Target, a putative PIN-domain nucleic acid-binding protein from Methanoregula: MPEFSSCVIDTSVIIKALFSPSRKNAGVTYSRELKTHHSCIALLAALDDHGIEVILPRCGLIEIAAVSIRLSNSHNSKDICNEVENSYTLVPEDRVYETAMTIALDEGCPGFDTYFLALAELKSVPLFTDDAGMFRICQRRSIAAWLIRDLDPESLFTR

Starting design, a 92-residue minibinder: MREKTEEEKEYEEFREEMKKELEESKREFESNPDPDPEKVRRLFNRMLEIADRYLPLSEASQMRFLVRGAYRRAQKNYGLISEEFDKLLRNL

The site on the target combines a hydrophobic patch (Leu18, Phe19, Ile80, Val84, Tyr88), nearby acidic residues (Asp48, Asp49, Asp79, Glu83), and a flank around Ser20 and His37. The binder meets it mainly through its third helix, with additions from the preceding loop and the fourth helix. All structures and binding effects described here are computed rather than measured.

## Mutant 1: F65L

With F65L, predicted binding goes down sharply. Binder Phe65, in the third helix, rests against target Leu18, Glu83, Val84 and Tyr88. With leucine there, no reliable bound arrangement emerges, which suggests that a smaller, branched hydrophobic group cannot stand in for the flat ring. Phe65 is kept.

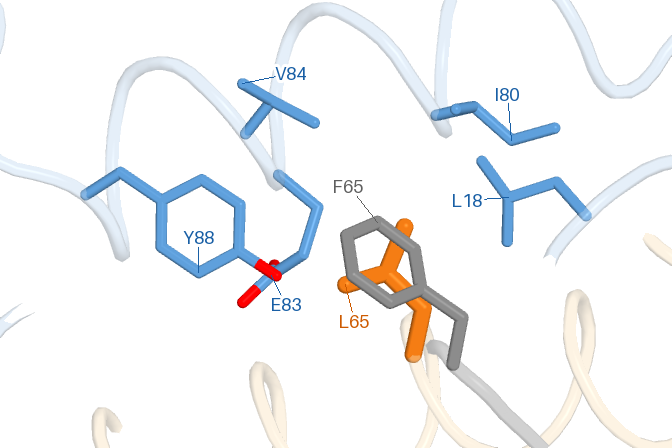
F65L, with the old side chain in gray, the new one in orange, and target Leu18, Ile80, Glu83, Val84 and Tyr88 in blue. The close-ups each come from a single predicted structure, whose polar contacts are dashed; only those that persist from model to model count as bonds in the text.

## Mutant 2: R68F

On this prediction, R68F would make binding weaker. Binder Arg68, a turn further along the helix, forms a salt bridge with target Asp49. Phenylalanine lies against target Ala45 and Asp48 but offers these acidic surroundings no charge, a loss that a new hydrogen bond from binder Ser58 to target Ser20 apparently does not offset. The change is dropped.

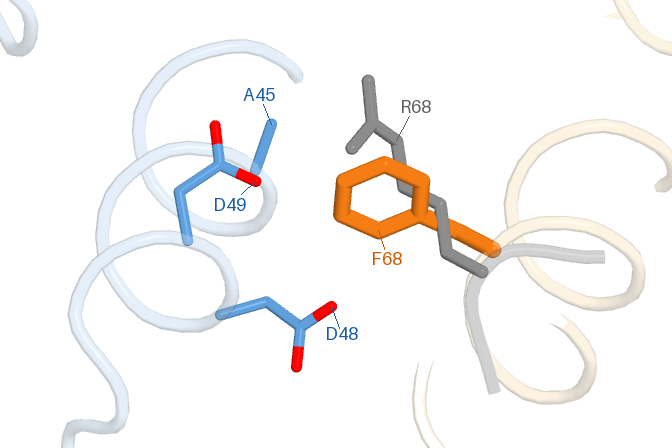
R68F beside target Ala45, Asp48 and Asp49.

## Mutant 3: L57F

Against the target, the L57F variant is predicted to perform better than the working design. Binder Leu57, in the loop before the third helix, contacts target Ser20 and His37, whereas phenylalanine only grazes Ser20. Binder Ser61 also loses its packing against target Leu18.

The gain may come from a resettled loop: binder Ser58 and the backbone of Pro56 now hydrogen-bond to target Ser20, and Pro56 reaches target Leu34. L57F enters the working design.

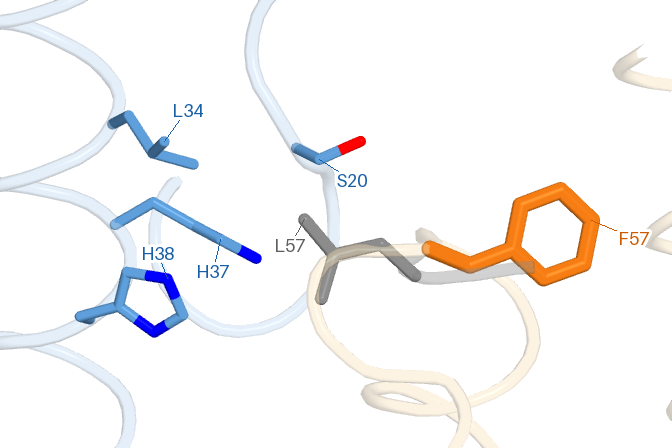
L57F with target Ser20, Leu34, His37 and His38.

## Mutant 4: S61Y

The predicted binding outlook for S61Y is strongly negative. In the working design, binder Ser61, early in the third helix, hydrogen-bonds to the backbone of target Ala17 and Leu18. Tyrosine replaces this with packing against those residues and target Ile41 and Leu44.

Meanwhile, binder Pro56, Arg68 and Asn91 lose their contacts with target Leu34, Ala45 and His75, respectively. Such scattered losses suggest that the ring is too bulky and shifts the whole binder. Ser61 stays.

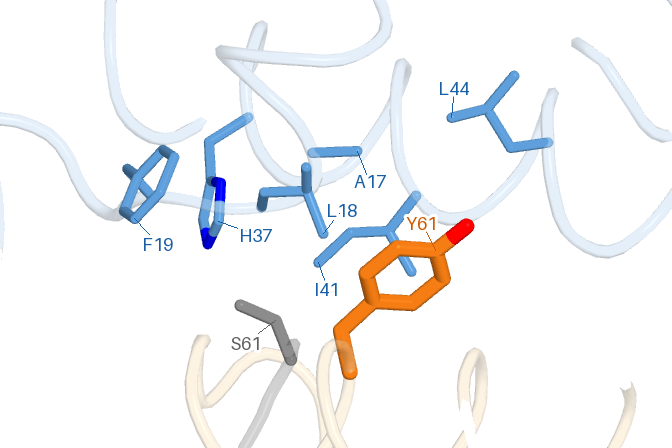
S61Y among target Ala17, Leu18, Ile41 and Leu44.

## Mutant 5: R68G

Modelled binding falls steeply with R68G. Binder Arg68 now lies along target Ala45 and pairs with both Asp48 and Asp49. Glycine removes the long side chain and its charge, and may also loosen the helix. The complex can no longer be modelled with confidence, and arginine is retained.

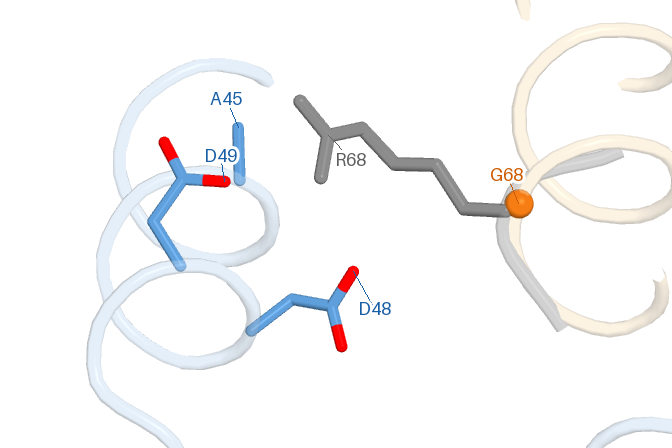
R68G near target Ala45, Asp48 and Asp49.

## Mutant 6: R68Y

R68Y is expected to make binding weaker. Tyrosine at this binder position keeps the contact with target Ala45, leans on Asp48 and hydrogen-bonds to Asp49, while binder Leu55 picks up target Ile41. A neutral hydroxyl seems an incomplete substitute for arginine's salt bridges, so the working design is unchanged.

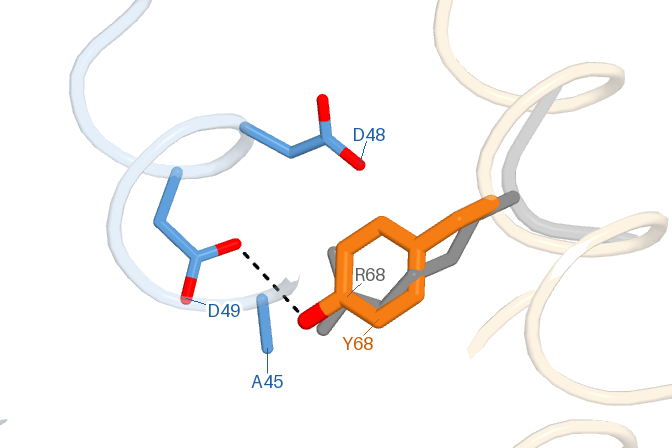
R68Y facing target Ala45, Asp48 and Asp49.

## Mutant 7: R68E

The R68E variant performs far worse than the working design in the prediction. Glutamate puts a negative charge where binder Arg68 meets target Asp48 and Asp49, probably turning attraction into repulsion, and no dependable binding mode is found. Arg68 is kept. Across its substitutions, neutral rings appear to preserve docking through packing, but none matches the positive side chain.

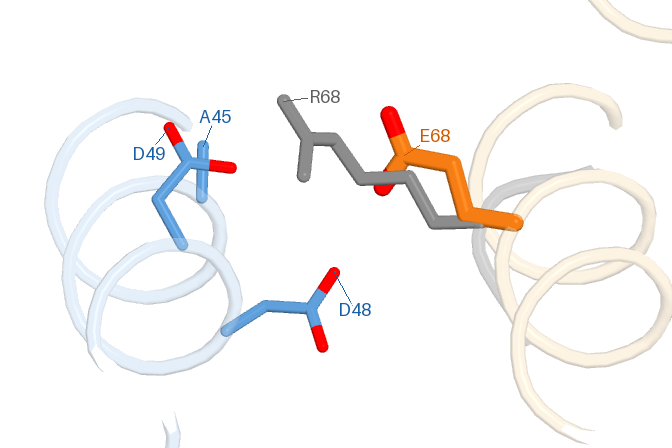
R68E alongside target Ala45, Asp48 and Asp49.

## Mutant 8: F65Q

For F65Q, the computed outlook is negative. Glutamine at binder position 65 still touches target Leu18 but gives up the ring's contacts with Glu83, Val84 and Tyr88. Elsewhere, binder Leu55 gains target Ile41, and binder Asn91 loses its backbone hydrogen bond to target His75. A flexible polar side chain probably covers the hydrophobic patch poorly, and the change is discarded.

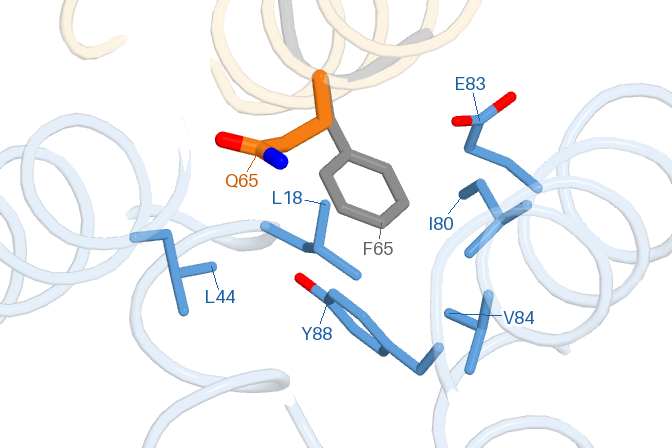
F65Q with target Leu18, Glu83, Val84 and Tyr88.

## Mutant 9: S61G

What happens to predicted binding with S61G is that it goes down. Without the hydroxyl, binder position 61 loses its hydrogen bonds to the backbone of target Ala17 and Leu18 and hardly reaches either residue. Binder Leu55, Ser58 and Arg72 gain contacts with target Ile41, Phe19 and Glu83, respectively, without making up the difference.

Taken with S61Y, this suggests a tight space suited to a small polar side chain. Serine is retained.

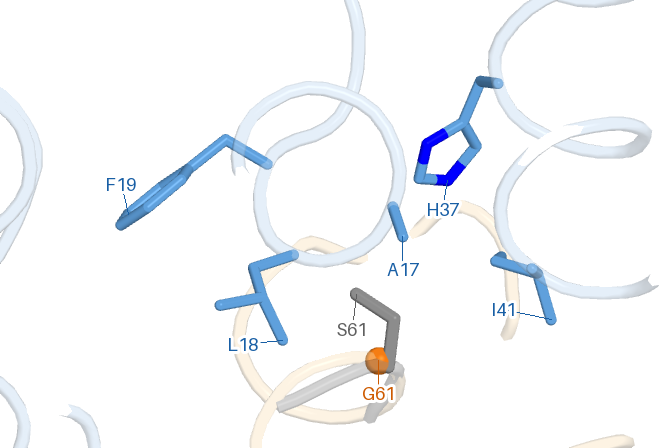
S61G next to target Ala17, Leu18, Phe19 and His37.

## Mutant 10: R73P

According to the prediction, R73P would weaken binding. Binder Arg73, late in the third helix, forms a salt bridge with target Glu83, while proline makes no lasting contact. Binder Lys87 takes up the pairing with Glu83, and binder Leu55 and Asn91 add packing against target Ile41 and Asn76, respectively.

Proline lacks the backbone amide hydrogen that a helix uses, so distortion may matter more than the lost charge. The change is not carried forward.

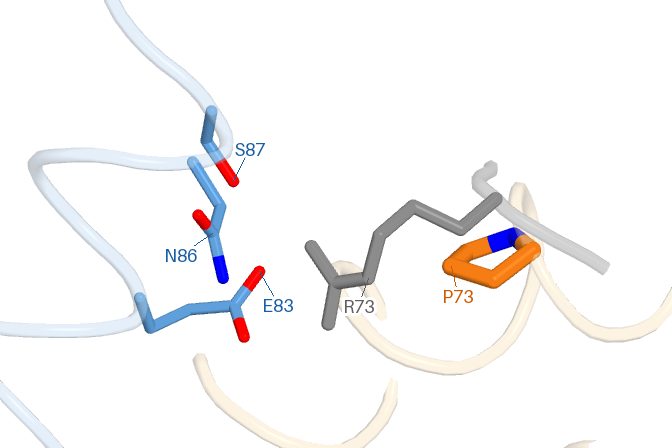
R73P near target Glu83, Asn86 and Ser87.

## Mutant 11: F65H

Against the target, F65H is predicted to fare worse than the working design. Histidine at binder position 65 keeps target Leu18 and Glu83 but loses Val84 and Tyr88, while binder Arg72 gains a salt bridge to target Glu83. The smaller, more polar ring apparently covers only part of the patch, so Phe65 stays. The contacts do not explain why histidine and glutamine cost less than leucine.

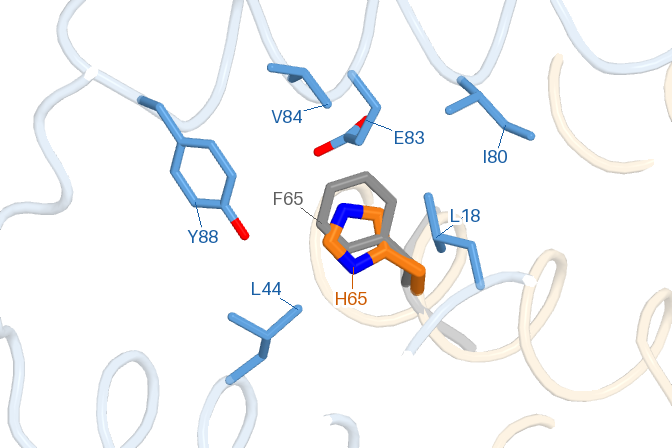
F65H against target Leu18, Glu83, Val84 and Tyr88.

## Mutant 12: R90V

The predicted outlook for R90V is likely neutral. Binder Arg90, in the fourth helix, makes a salt bridge with target Asp79 and a backbone hydrogen bond to target His75. Valine holds neither, while binder Leu55 gains packing against target His38 and Ile41. Either these contacts near the binder's end contribute little or the new packing balances their loss. The working design keeps arginine.

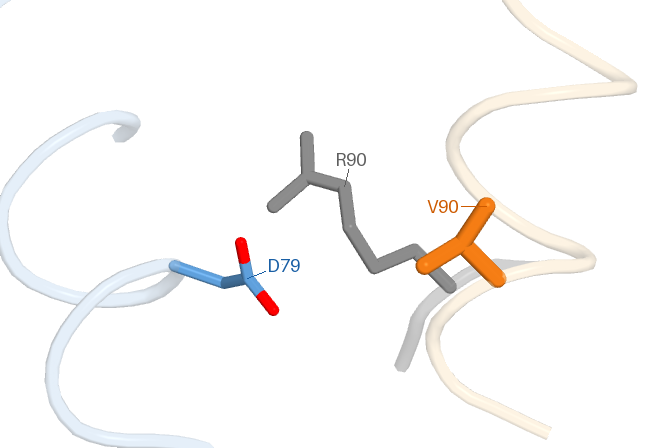
R90V beside target Asp79.

## Mutant 13: R64L

With R64L, modelled binding goes up. Binder Arg64, in the third helix, lies against target Ile41 without a salt bridge to the target. Leucine only brushes Ile41, and binder Leu55 now packs there.

Removing a charge from beside a hydrophobic residue may help, and leucine suits a helix. The Leu55 contact also appears in several mutants predicted to be weaker, so it is not a sufficient explanation. R64L joins L57F in the working design.

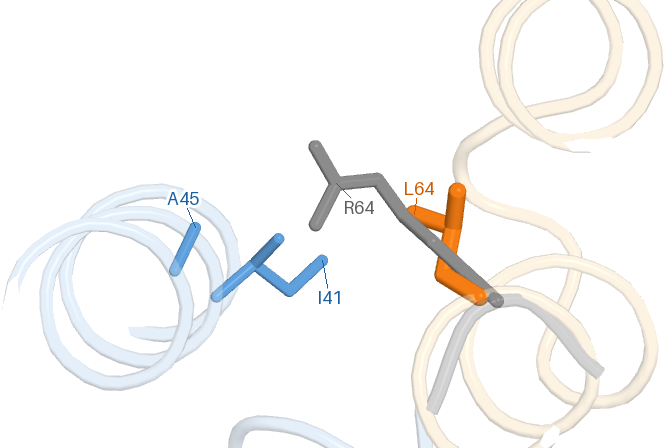
R64L with target Ile41 and Ala45.

## Mutant 14: R73Q

On this prediction, R73Q would make binding essentially no different. The salt bridge from binder Arg73 to target Glu83 disappears, and glutamine makes only glancing contact with target Asn86. That bridge therefore seems dispensable, which supports the inference that proline's penalty comes from its effect on the helix. The change is not adopted.

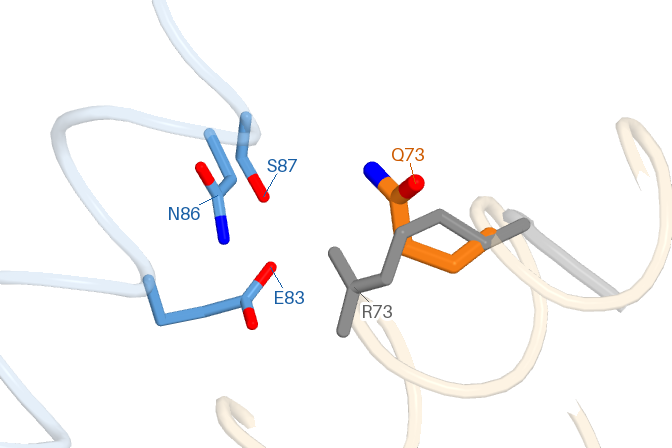
R73Q facing target Glu83, Asn86 and Ser87.

## Mutant 15: P56H

In the model, the P56H variant outperforms the working design. Binder Pro56, in the loop, packs against target Leu34 and hydrogen-bonds through its backbone to target Ser20. Histidine keeps the backbone bond and trades Leu34 for packing and a hydrogen bond with target Arg23.

The neighbors adjust as well. The backbones of binder Leu55 and Ser58 gain hydrogen bonds to target His37 and Ser20, respectively, and binder Ser61 switches from the backbone of target Ala17 and Leu18 to His37. Releasing proline's constraint plausibly lets the loop fit this polar flank more closely. P56H is carried forward.

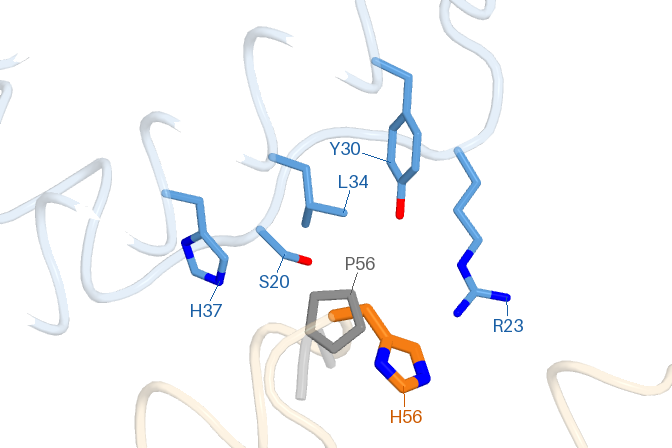
P56H with target Ser20, Arg23, Leu34 and His37.

## Mutant 16: E3K

For E3K, the computed binding outlook is likely neutral. Binder position 3 lies in the N-terminal loop, where neither glutamate nor lysine has a persistent contact with the target. The charge reversal is presumably too remote to matter, and it is not kept.

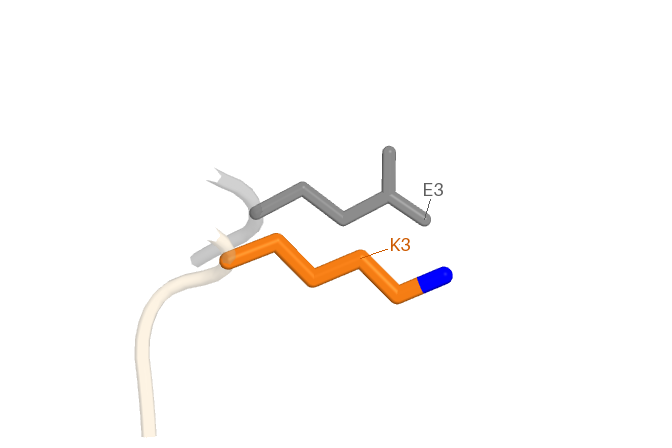
E3K, with no target residue close enough to be drawn.

## Mutant 17: E7N

Predicted binding stays put with E7N. Binder Glu7, in the first helix, only skims target Arg23. Asparagine forms a hydrogen bond to that arginine, but binder His56 loses its own, so the change appears simply to exchange partners. Glu7 remains.

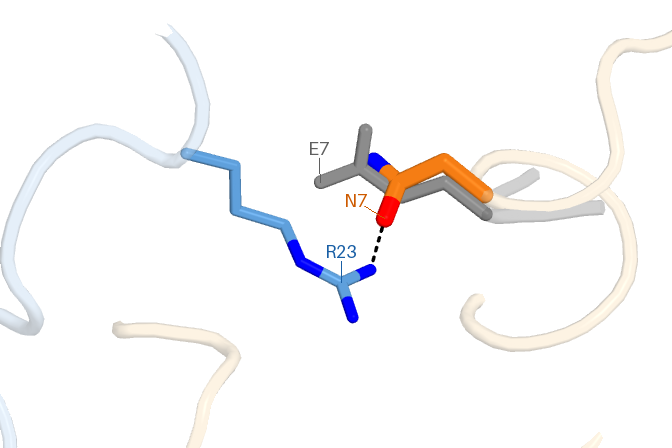
E7N beside target Arg23.

## Mutant 18: Q62S

Q62S is expected to leave binding about the same. Binder Gln62, in the third helix, packs against target Leu18, Phe19 and Ile80 and hydrogen-bonds to Asn76 and the Leu18 backbone. Serine retains the Ile80 contact and the Asn76 bond and has a backbone-to-backbone bond with Leu18, but loses the other packing.

Binder Ser61 gives up its His37 bond and Leu18 packing on the target for a bond to the Leu18 backbone, and binder Arg90 pairs with target Asp79. These exchanges seem to balance, and Gln62 is retained.

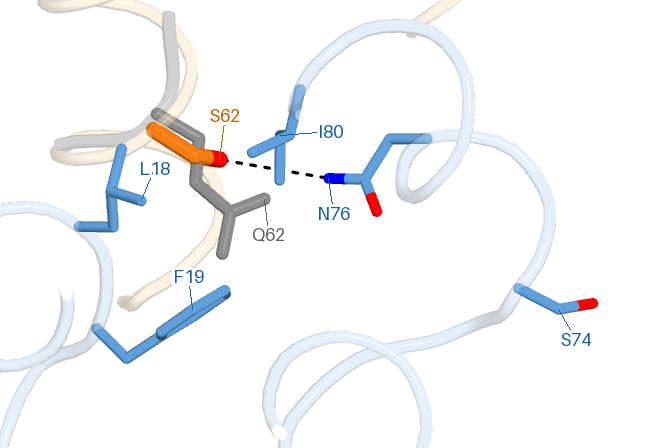
Q62S among target Leu18, Phe19, Asn76 and Ile80.

## Final design

The best design carries P56H, L57F and R64L. It is predicted to bind far better than the starting design, and its interface is modelled with confidence.

Final sequence: MREKTEEEKEYEEFREEMKKELEESKREFESNPDPDPEKVRRLFNRMLEIADRYLHFSEASQMLFLVRGAYRRAQKNYGLISEEFDKLLRNL

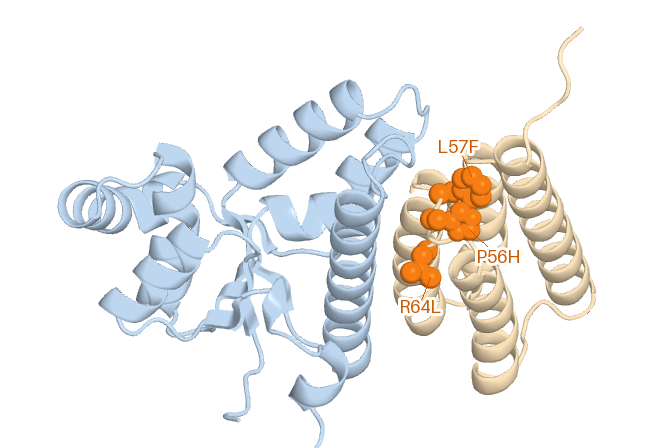
The final complex, with the target in pale blue, the binder in pale orange, and the side chains changed by P56H, L57F and R64L as orange spheres.

## What the target asks of a binder

The predictions favor a third helix anchored by a large hydrophobic ring, Phe65, over target Leu18, Val84 and Tyr88, and by a long positive side chain, Arg68, at target Asp48 and Asp49. Binder position 61 does best with a small polar serine, and position 64, beside target Ile41, prefers leucine to arginine. In the preceding loop, His56 and Phe57 are favored, probably because they help the loop hydrogen-bond to target Ser20, Arg23 and His37.

The tested changes at binder positions 3, 7, 62 and 90, and glutamine at 73, make little predicted difference. The predictions argue against smaller or polar residues at binder position 65, neutral or acidic ones at 68, a bulky ring or glycine at 61, and proline within the helix at 73.